# Mutating a minibinder against an LprI domain protein

The target was the lysozyme inhibitor LprI N-terminal domain-containing protein from Methylobrevis pamukkalensis.

Target sequence: MRRMILIAAALLAGPATAGELPRFDPKSHCTRLASLSGGYSEGLFGICFRSEQSDYDELKARWSGIAESIATHCQRVATMGGGGSYGLLKICIDSEIRERETNSGAEFKF

Starting 75-residue minibinder: SEAAREAALELILFGPELQPLVPEIAPRFAKRLFEVRLDDLVRKHPEFKEELEGVAAGFREFFDEADREAQAARR

Co-folded model of the target and the binder:
């Protein structure tokens, strides 16, 4: 019920579709992070991979409601290091949404 | 606990994910992303707030130093 209302409100603001959620390579990403300490760690890979899965699932559930400008900006940020990170993508999007909410109330003071 | 350890390690992994991007993105933007991840983890695990803030201190110093260096380079 609440998600249907929010989706309808976003559609009333005009179509700004993000398209399909991008397909990154979380195994490659997490292999790299698991190797940063000078050797590969299965423990670090597992934590990274589960975090990537969780962030992917959250993004997939809400992707159609994300403004195209935010999605495009954050996809660029999330892929700066190479193959992409769902964690970085999600956090960038969350940050941009918070900033948009802040900016919507901001007034310039002369 | 095992949940606290996993949350702390998620934050510990996110810092090094951001650190090499600092030359490409502004240090203040990188720090903002780090703080958003921290807020997310604290919200999911409010009982671990003190531990997560303790982990964050070193990464905050890294981003603040990078910001000071970036400001000096502009002038």
């Amino acid at each position: 019920m609440r998600r249907m209302i929010l989706i309808a409100a976003a559609l009333l603001a005009g179509p700004a579709t993000a398209g399909e959620l991008p397909r990154f390579d979380p195994k490659s990403h997490c292999t790299r992070l698991a190797s940063l300490s000078g050797g590969y760690s299965e423990g670090l890979f597992g934590i990274c991979f589960r975090s990537e899965q969780s962030d992917y699932d959250e993004l997939k559930a809400r992707w159609s409601g994300i403004a195209e400008s935010i999605a495009t900006h954050c996809q660029r940020v999330a892929t700066m290091g190479g193959g992409g990170s769902y964690g970085l993508l999600k956090i960038c999007i969350d940050s941009e949404i918070r900033e948009r909410e802040t900016n919507s109330g901001a007034e310039f003071k002369f | 606990s095992e949940a606290a350890r996993e949350a702390a390690l998620e934050l510990i992994l996110f810092g090094p994910e951001l650190q090499p991007l600092v030359p490409e993105i502004a240090p203040r933007f990188a720090k903002r992303l780090f703080e958003v991840r921290l807020d997310d983890l604290v919200r999911k695990h409010p009982e671990f707030k003190e531990e997560l803030e303790g982990v964050a201190a070193g990464f905050r110093e890294f981003f603040d130093e990078a910001d000071r260096e970036a400001q000096a380079a502009r002038r």

All structures, and all judgments of whether a mutation strengthened, weakened or preserved binding, were computed rather than measured.

## E10R/E17Q/I25M/E51D

In binder helix 1, E10 lay against target S51, while E17 touched target H29 and hydrogen-bonded to S85. Binder loop residue I25 touched target M80, and E51 in binder helix 3 had no lasting contact. The predicted interface with all four mutations was likely better than the starting one, and they were carried forward.

R10 added a hydrogen bond to target S51 and a salt bridge to D55. Q17 kept the earlier contacts and also reached target L33, M25 stayed on target M80, and D51 remained without a partner. The added contacts may explain the gain, but no single mutation could be credited.

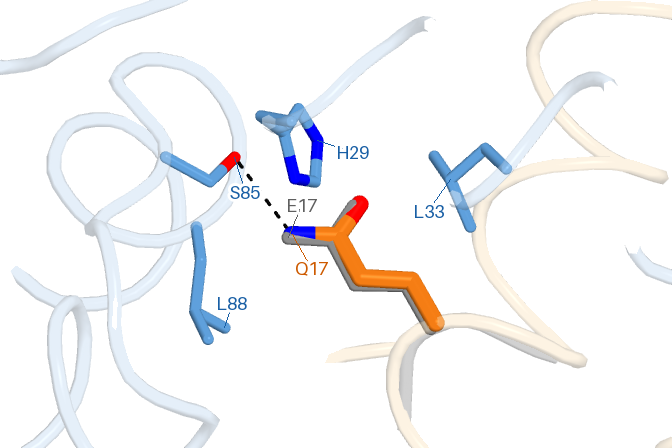
E17Q near target H29, L33, S85 and L88, with the old side chain gray, the new one orange and target residues blue. Each close-up shows one of several predicted models, with close polar atoms joined by dashes; the text goes by what most predictions agree on, which may be fewer bonds.

## R32Y

R32, in binder helix 2, hydrogen-bonded to target S95 and formed salt bridges with E96 and E99, also resting against the latter. Carrying R32Y, the binder was predicted to bind far worse than the best design so far. It could not be placed reliably on the target. A rigid, neutral ring probably fitted poorly where a flexible cation had met an acidic patch.

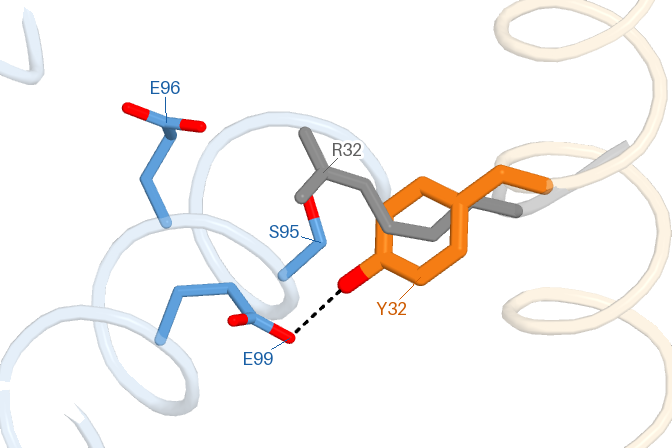
R32Y with target S95, E96 and E99.

## L13F/F14V/Q17R/R37K

In binder helix 1, L13 touched target L44, I47 and C48, F14 touched target L88 and I91, and Q17 met target H29, L33 and S85. R37 in helix 2 paired with target D55 and leaned on I91. The modelled interaction between the target and this variant suffered greatly. No dependable binding mode emerged. Resizing two hydrophobic side chains may have spoiled the fit, though the other two mutations could also have been responsible.

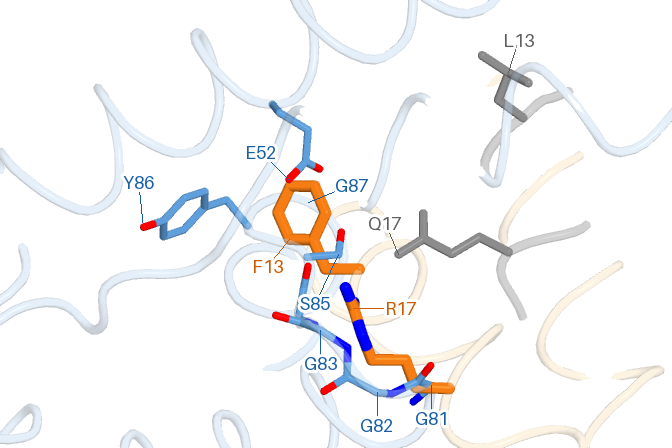
L13F and Q17R laid onto the earlier design's pose, near target E52 and G81 through G87.

## R10Y

Binder R10 lay against target S51, hydrogen-bonded to it and formed a salt bridge with D55. When R10Y was introduced, the computed verdict was a large impairment of binding. Y10 touched target I47 and S51 but made neither polar link. Those losses, or the bulk of the ring at this site, could have been the cause.

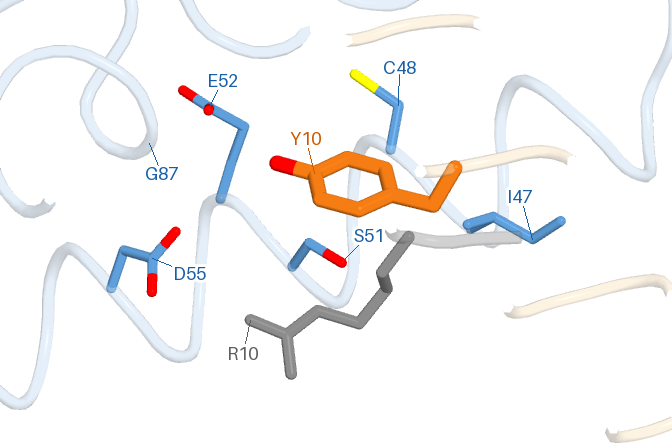
R10Y with nearby target residues, including I47, S51 and D55.

## L9F/M25V/F29S/L33F

Binder L9 in helix 1 contacted target I47, and loop residue M25 contacted target M80. In helix 2, F29 met target V77, and L33 met target I91 and C92. The predicted effect of the four mutations on binding was strongly unfavorable. The complex was too uncertain to read contacts from. Enlarging two side chains and shrinking two others may have produced both crowding and gaps.

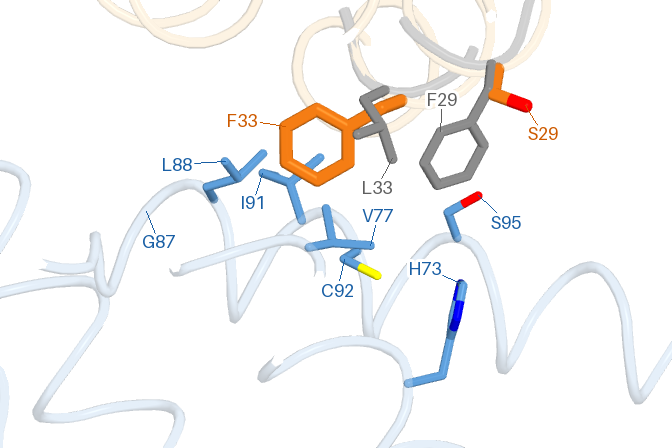
L33F and F29S laid onto the earlier design's pose, with target residues including V77, L88, I91 and C92.

## E6R

E6, early in binder helix 1, touched target I47 and formed a salt bridge with R50. With E6R, predicted affinity fell sharply. R6 found no stable partner, and binder R10 lost its hydrogen bond to target S51 and its salt bridge to D55. A like-charge approach between binder D40 and target D94 also disappeared. Repulsion from target R50 may have shifted the binder, spreading the effect beyond one position.

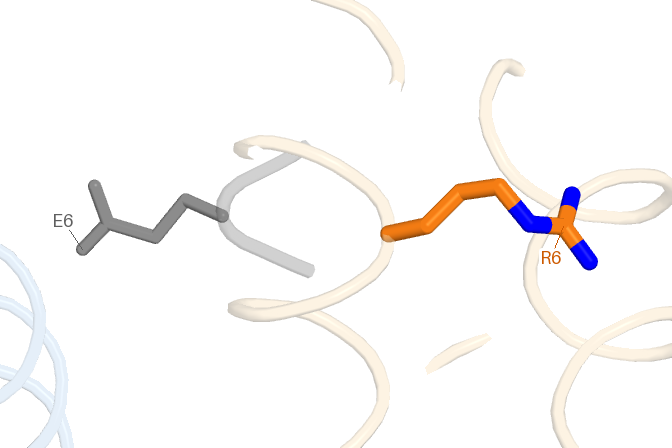
E6R with the old binder laid onto the new pose and no target residue close enough to draw.

## R37W

Binder R37 reached from helix 2 to form a salt bridge with target D55 while lying against I91. The computed interface for R37W was likely far worse than that of the best design so far. No trustworthy placement was found. Tryptophan cannot supply the charge that complements target D55, and its broad ring may not have fitted beside I91.

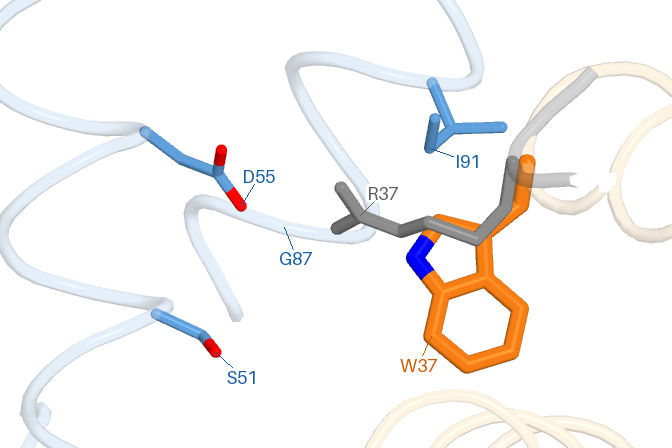
R37W with target S51, D55, G87 and I91.

## L18F

L18, in binder helix 1, only grazed target L88. Carrying L18F, the binder was expected to bind far worse than the best design so far. Its position on the target became uncertain. The marginal original contact did not explain so large a loss, although a bigger side chain might have disturbed the binder's own helix packing.

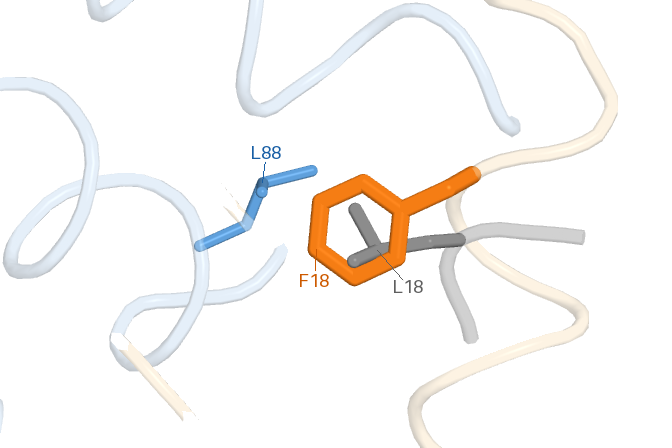
L18F beside target L88.

## L33R

L33, in binder helix 2, sat against target I91 and C92. The predicted interaction with the target suffered severely in the L33R variant. No bound arrangement could be assigned with confidence. A likely reason was the cost of taking a long, charged side chain out of water and placing it on a nonpolar surface.

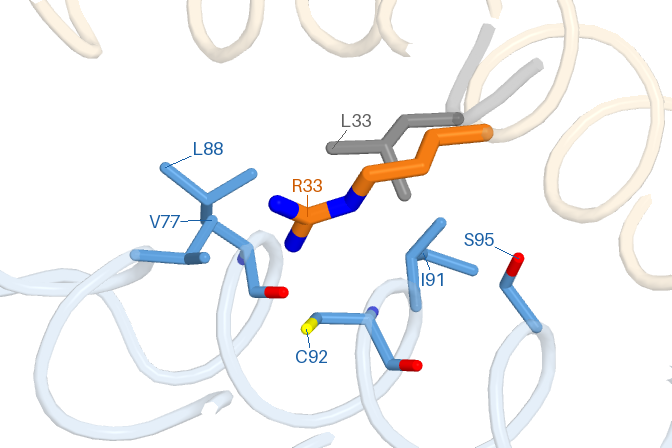
L33R laid onto the earlier design's pose, with target V77, L88, I91, C92 and S95.

## E47Q

E47 lay in a binder loop and had no consistent contact with the target. When E47Q was introduced, the computed verdict was improved binding, and the mutation was kept. Q47 had no consistent contact either. The mutation removed a negative charge, but the contacts did not explain the gain.

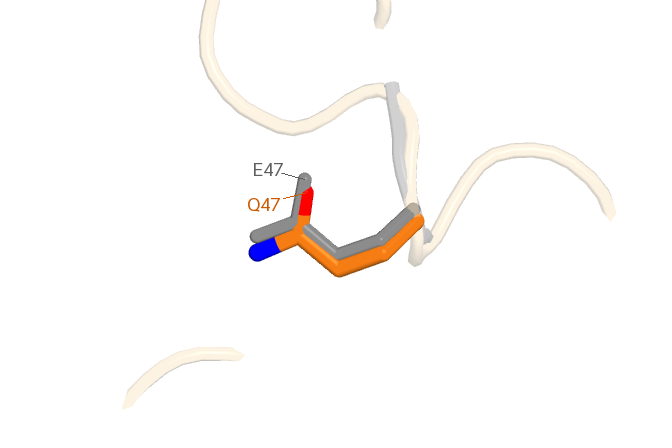
E47Q, with no target residue close enough to draw.

## E24D

Binder loop residue E24 rested against target M80. E24D was evaluated for its effect on binding, and the prediction was unfavorable. D24 only brushed that methionine. Since aspartate keeps the charge but is one methylene shorter, reach was probably what mattered here.

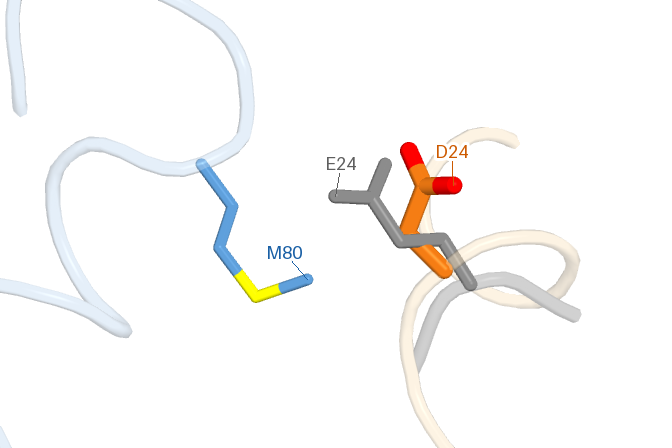
E24D beside target M80.

## R10Q

Binder R10 still touched and hydrogen-bonded to target S51 and paired with D55. With R10Q, predicted affinity held roughly steady, and R10 was retained. Q10 lay against target S51 without the hydrogen bond or salt bridge. Those links therefore seemed dispensable, which pointed to the ring's bulk or shape as the likelier problem in R10Y.

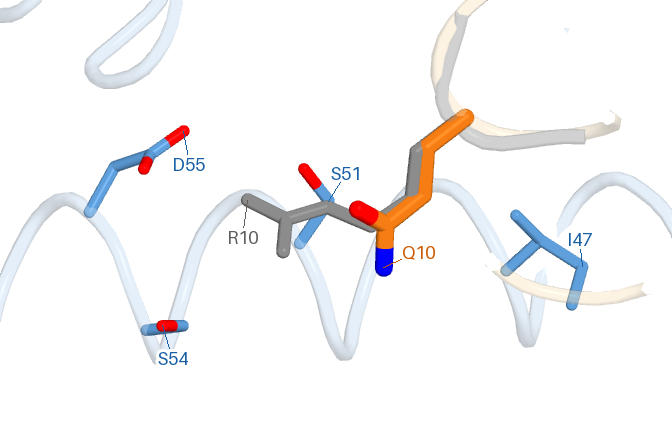
R10Q with target I47, S51, S54 and D55.

## A8R

A8, in binder helix 1, made no persistent target contact. The modelled interface for A8R was likely better than that of the best design so far, and the mutation was carried forward. R8 gained no persistent contact, leaving the result unexplained. Like E47Q, it made the binder's net charge more positive, so a longer-range electrostatic effect was possible.

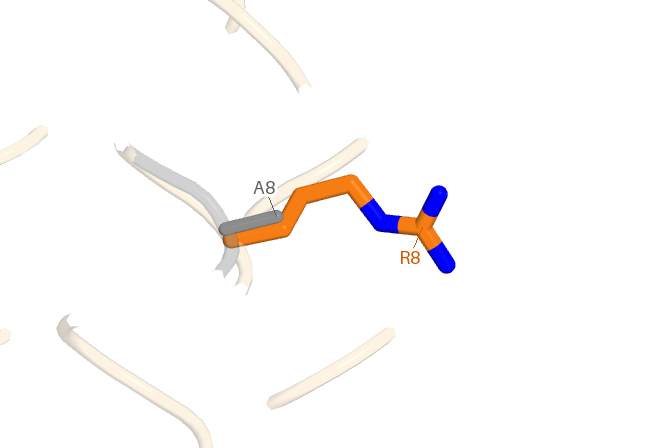
A8R, with no target residue within drawing range.

## R32E/L33M/R37H/K44Y

All four positions lay in binder helix 2. R32 engaged target S95 and E99, L33 touched target I91 and C92, R37 met target D55 and I91, and K44 paired with target E58. Both R37 and K44 also sat near the like charge of target K90. Carrying these mutations, the binder was predicted to bind far worse than the best design so far.

No reliable complex was obtained. Removing three cations that had paired with acidic target residues was a plausible cause, but this variant could not separate their effects from each other or from L33M.

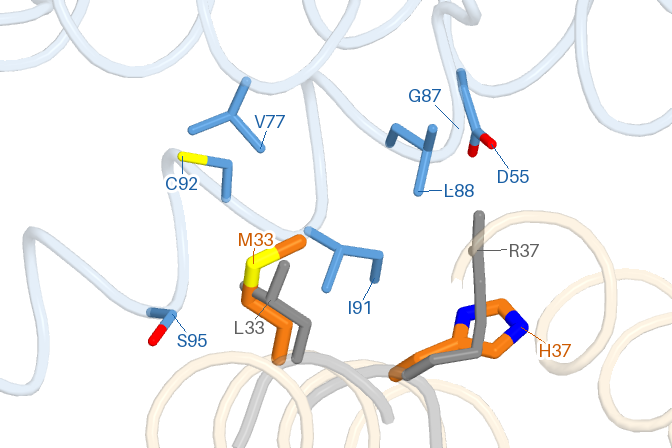
L33M and R37H with target residues including D55, I91 and C92.

## F29N

The ring of F29, in binder helix 2, lay on target V77. The computed interaction between the target and the F29N variant suffered. N29 held no lasting target contact. A small polar amide probably could not replace the ring's reach or its hydrophobic surface.

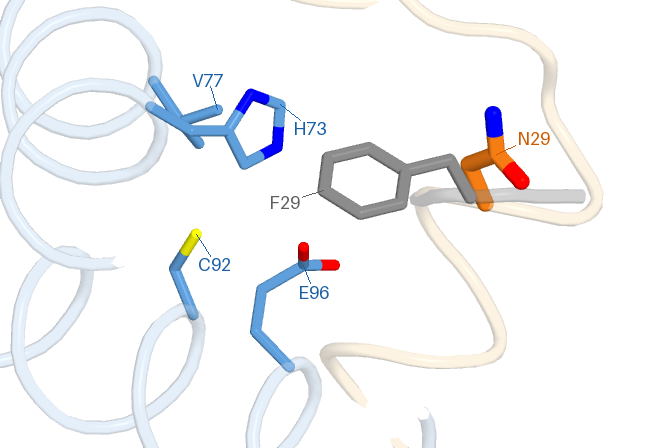
F29N with target H73, V77, C92 and E96.

## R32E

Binder R32 hydrogen-bonded to target S95 and lay against E99 in a salt bridge. When R32E was introduced alone, the predicted verdict was impaired binding. E32 lost those contacts and put a negative charge near target E99, presumably causing repulsion. The loss was smaller than with R32E/L33M/R37H/K44Y, suggesting that at least one of the other three mutations had added to the damage.

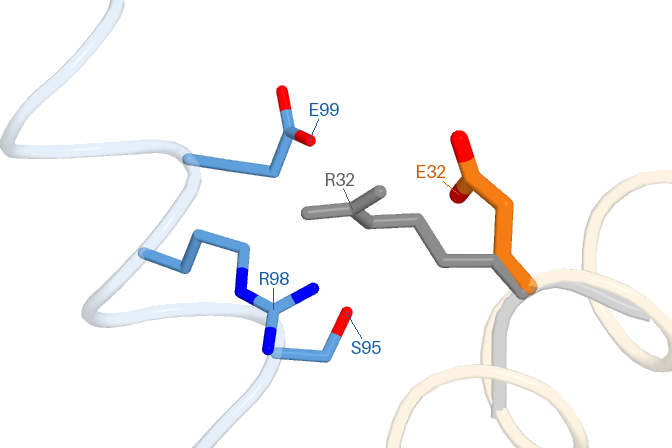
R32E with target S95, R98 and E99.

## P16A

P16, within binder helix 1, made only glancing contact with target L36. The computed call on P16A was favorable for binding, and the mutation was kept. A16 touched target L36 just as lightly, but neighboring binder Q17 regained a contact with target L33 seen in earlier models. Proline lacks the backbone NH needed for helical hydrogen bonding, so alanine may have let the helix settle better against the target.

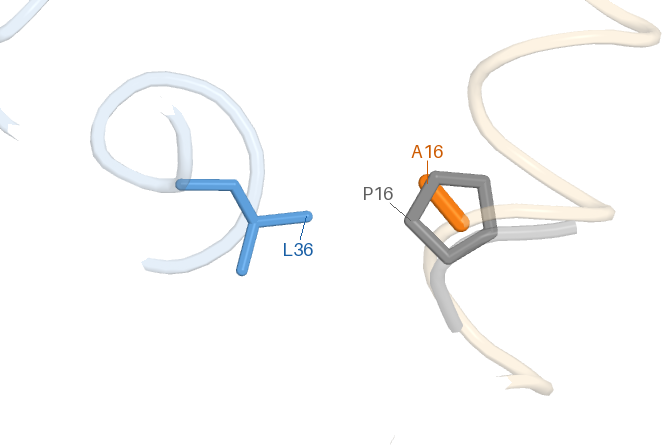
P16A beside target L36.

## E6D

Binder E6 lay against target I47 and paired with R50. With E6D, expected affinity stayed about level, and E6 was retained. D6 still touched target I47 but made no salt bridge. The bridge thus appeared optional, and the large loss with E6R more likely came from introducing a long, positive side chain near target R50.

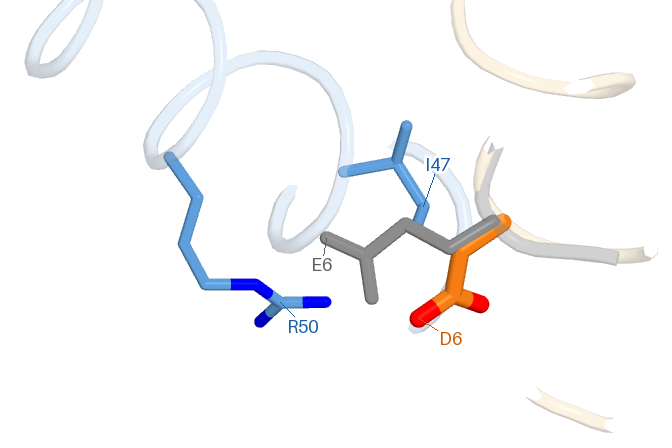
E6D with target I47 and R50.

## M25Y

Binder loop residue M25 contacted target M80. The predicted interface for M25Y was likely worse than that of the best design so far. Y25 reached both V77 and M80 on the target, but binder E24 lost its contact with M80 and binder F29 lost its contact with V77. The ring appeared to gain its place by displacing useful neighbors.

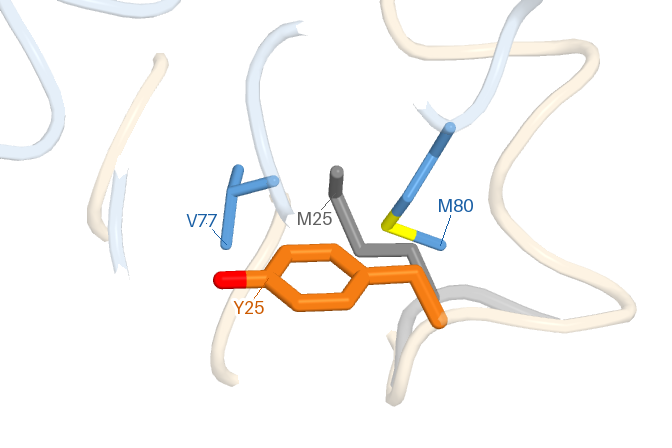
M25Y with target V77 and M80.

## The final design and what the target wants

The overall best design carried A8R/E10R/P16A/E17Q/I25M/E47Q/E51D. It was predicted to bind far better than the starting design, with a confidently modelled interface.

Final sequence: SEAAREARLRLILFGAQLQPLVPEMAPRFAKRLFEVRLDDLVRKHPQFKEDLEGVAAGFREFFDEADREAQAARR

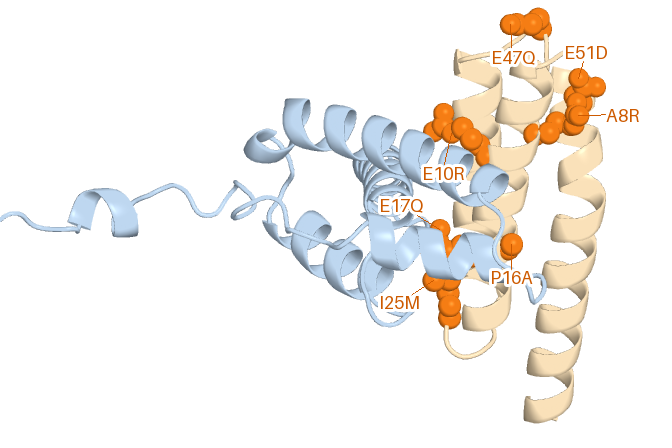
The whole final complex, with the target pale blue, the binder pale orange and side chains that differ from the start as orange spheres.

The predictions favored a closely fitted hydrophobic center. Binder L9 and L13 covered target I47, binder F14, L33 and V36 gathered around target I91, and binder F29 covered target V77. Binder L21, E24 and M25 met target M80. Single mutations supported a large nonpolar side chain at binder position 29, leucine over arginine at 33, glutamate's reach at 24 and flexible methionine over tyrosine at 25. Positions 9, 13 and 14 were changed only in groups, and 21 and 36 not at all, so their individual needs remained uncertain.

Around that center, the predictions favored complementary charge, particularly binder R32 facing target E96 and E99, and binder R37 facing target D55. Binder D39, D40 and K44 also paired with target R98, K90 and E58, respectively, though none was tested alone. Not every salt bridge seemed necessary: binder position 6 accepted either acidic residue, and position 10 accepted arginine or glutamine.

The models also preferred alanine to proline at binder position 16, beside Q17 and its hydrogen bond to target S85, and favored A8R and E47Q for reasons the contacts did not reveal. They argued against reversing the charge at binder positions 6 or 32, shortening the side chains at 24 or 29, and introducing the aromatic rings tried at 10, 18, 25, 32 and 37.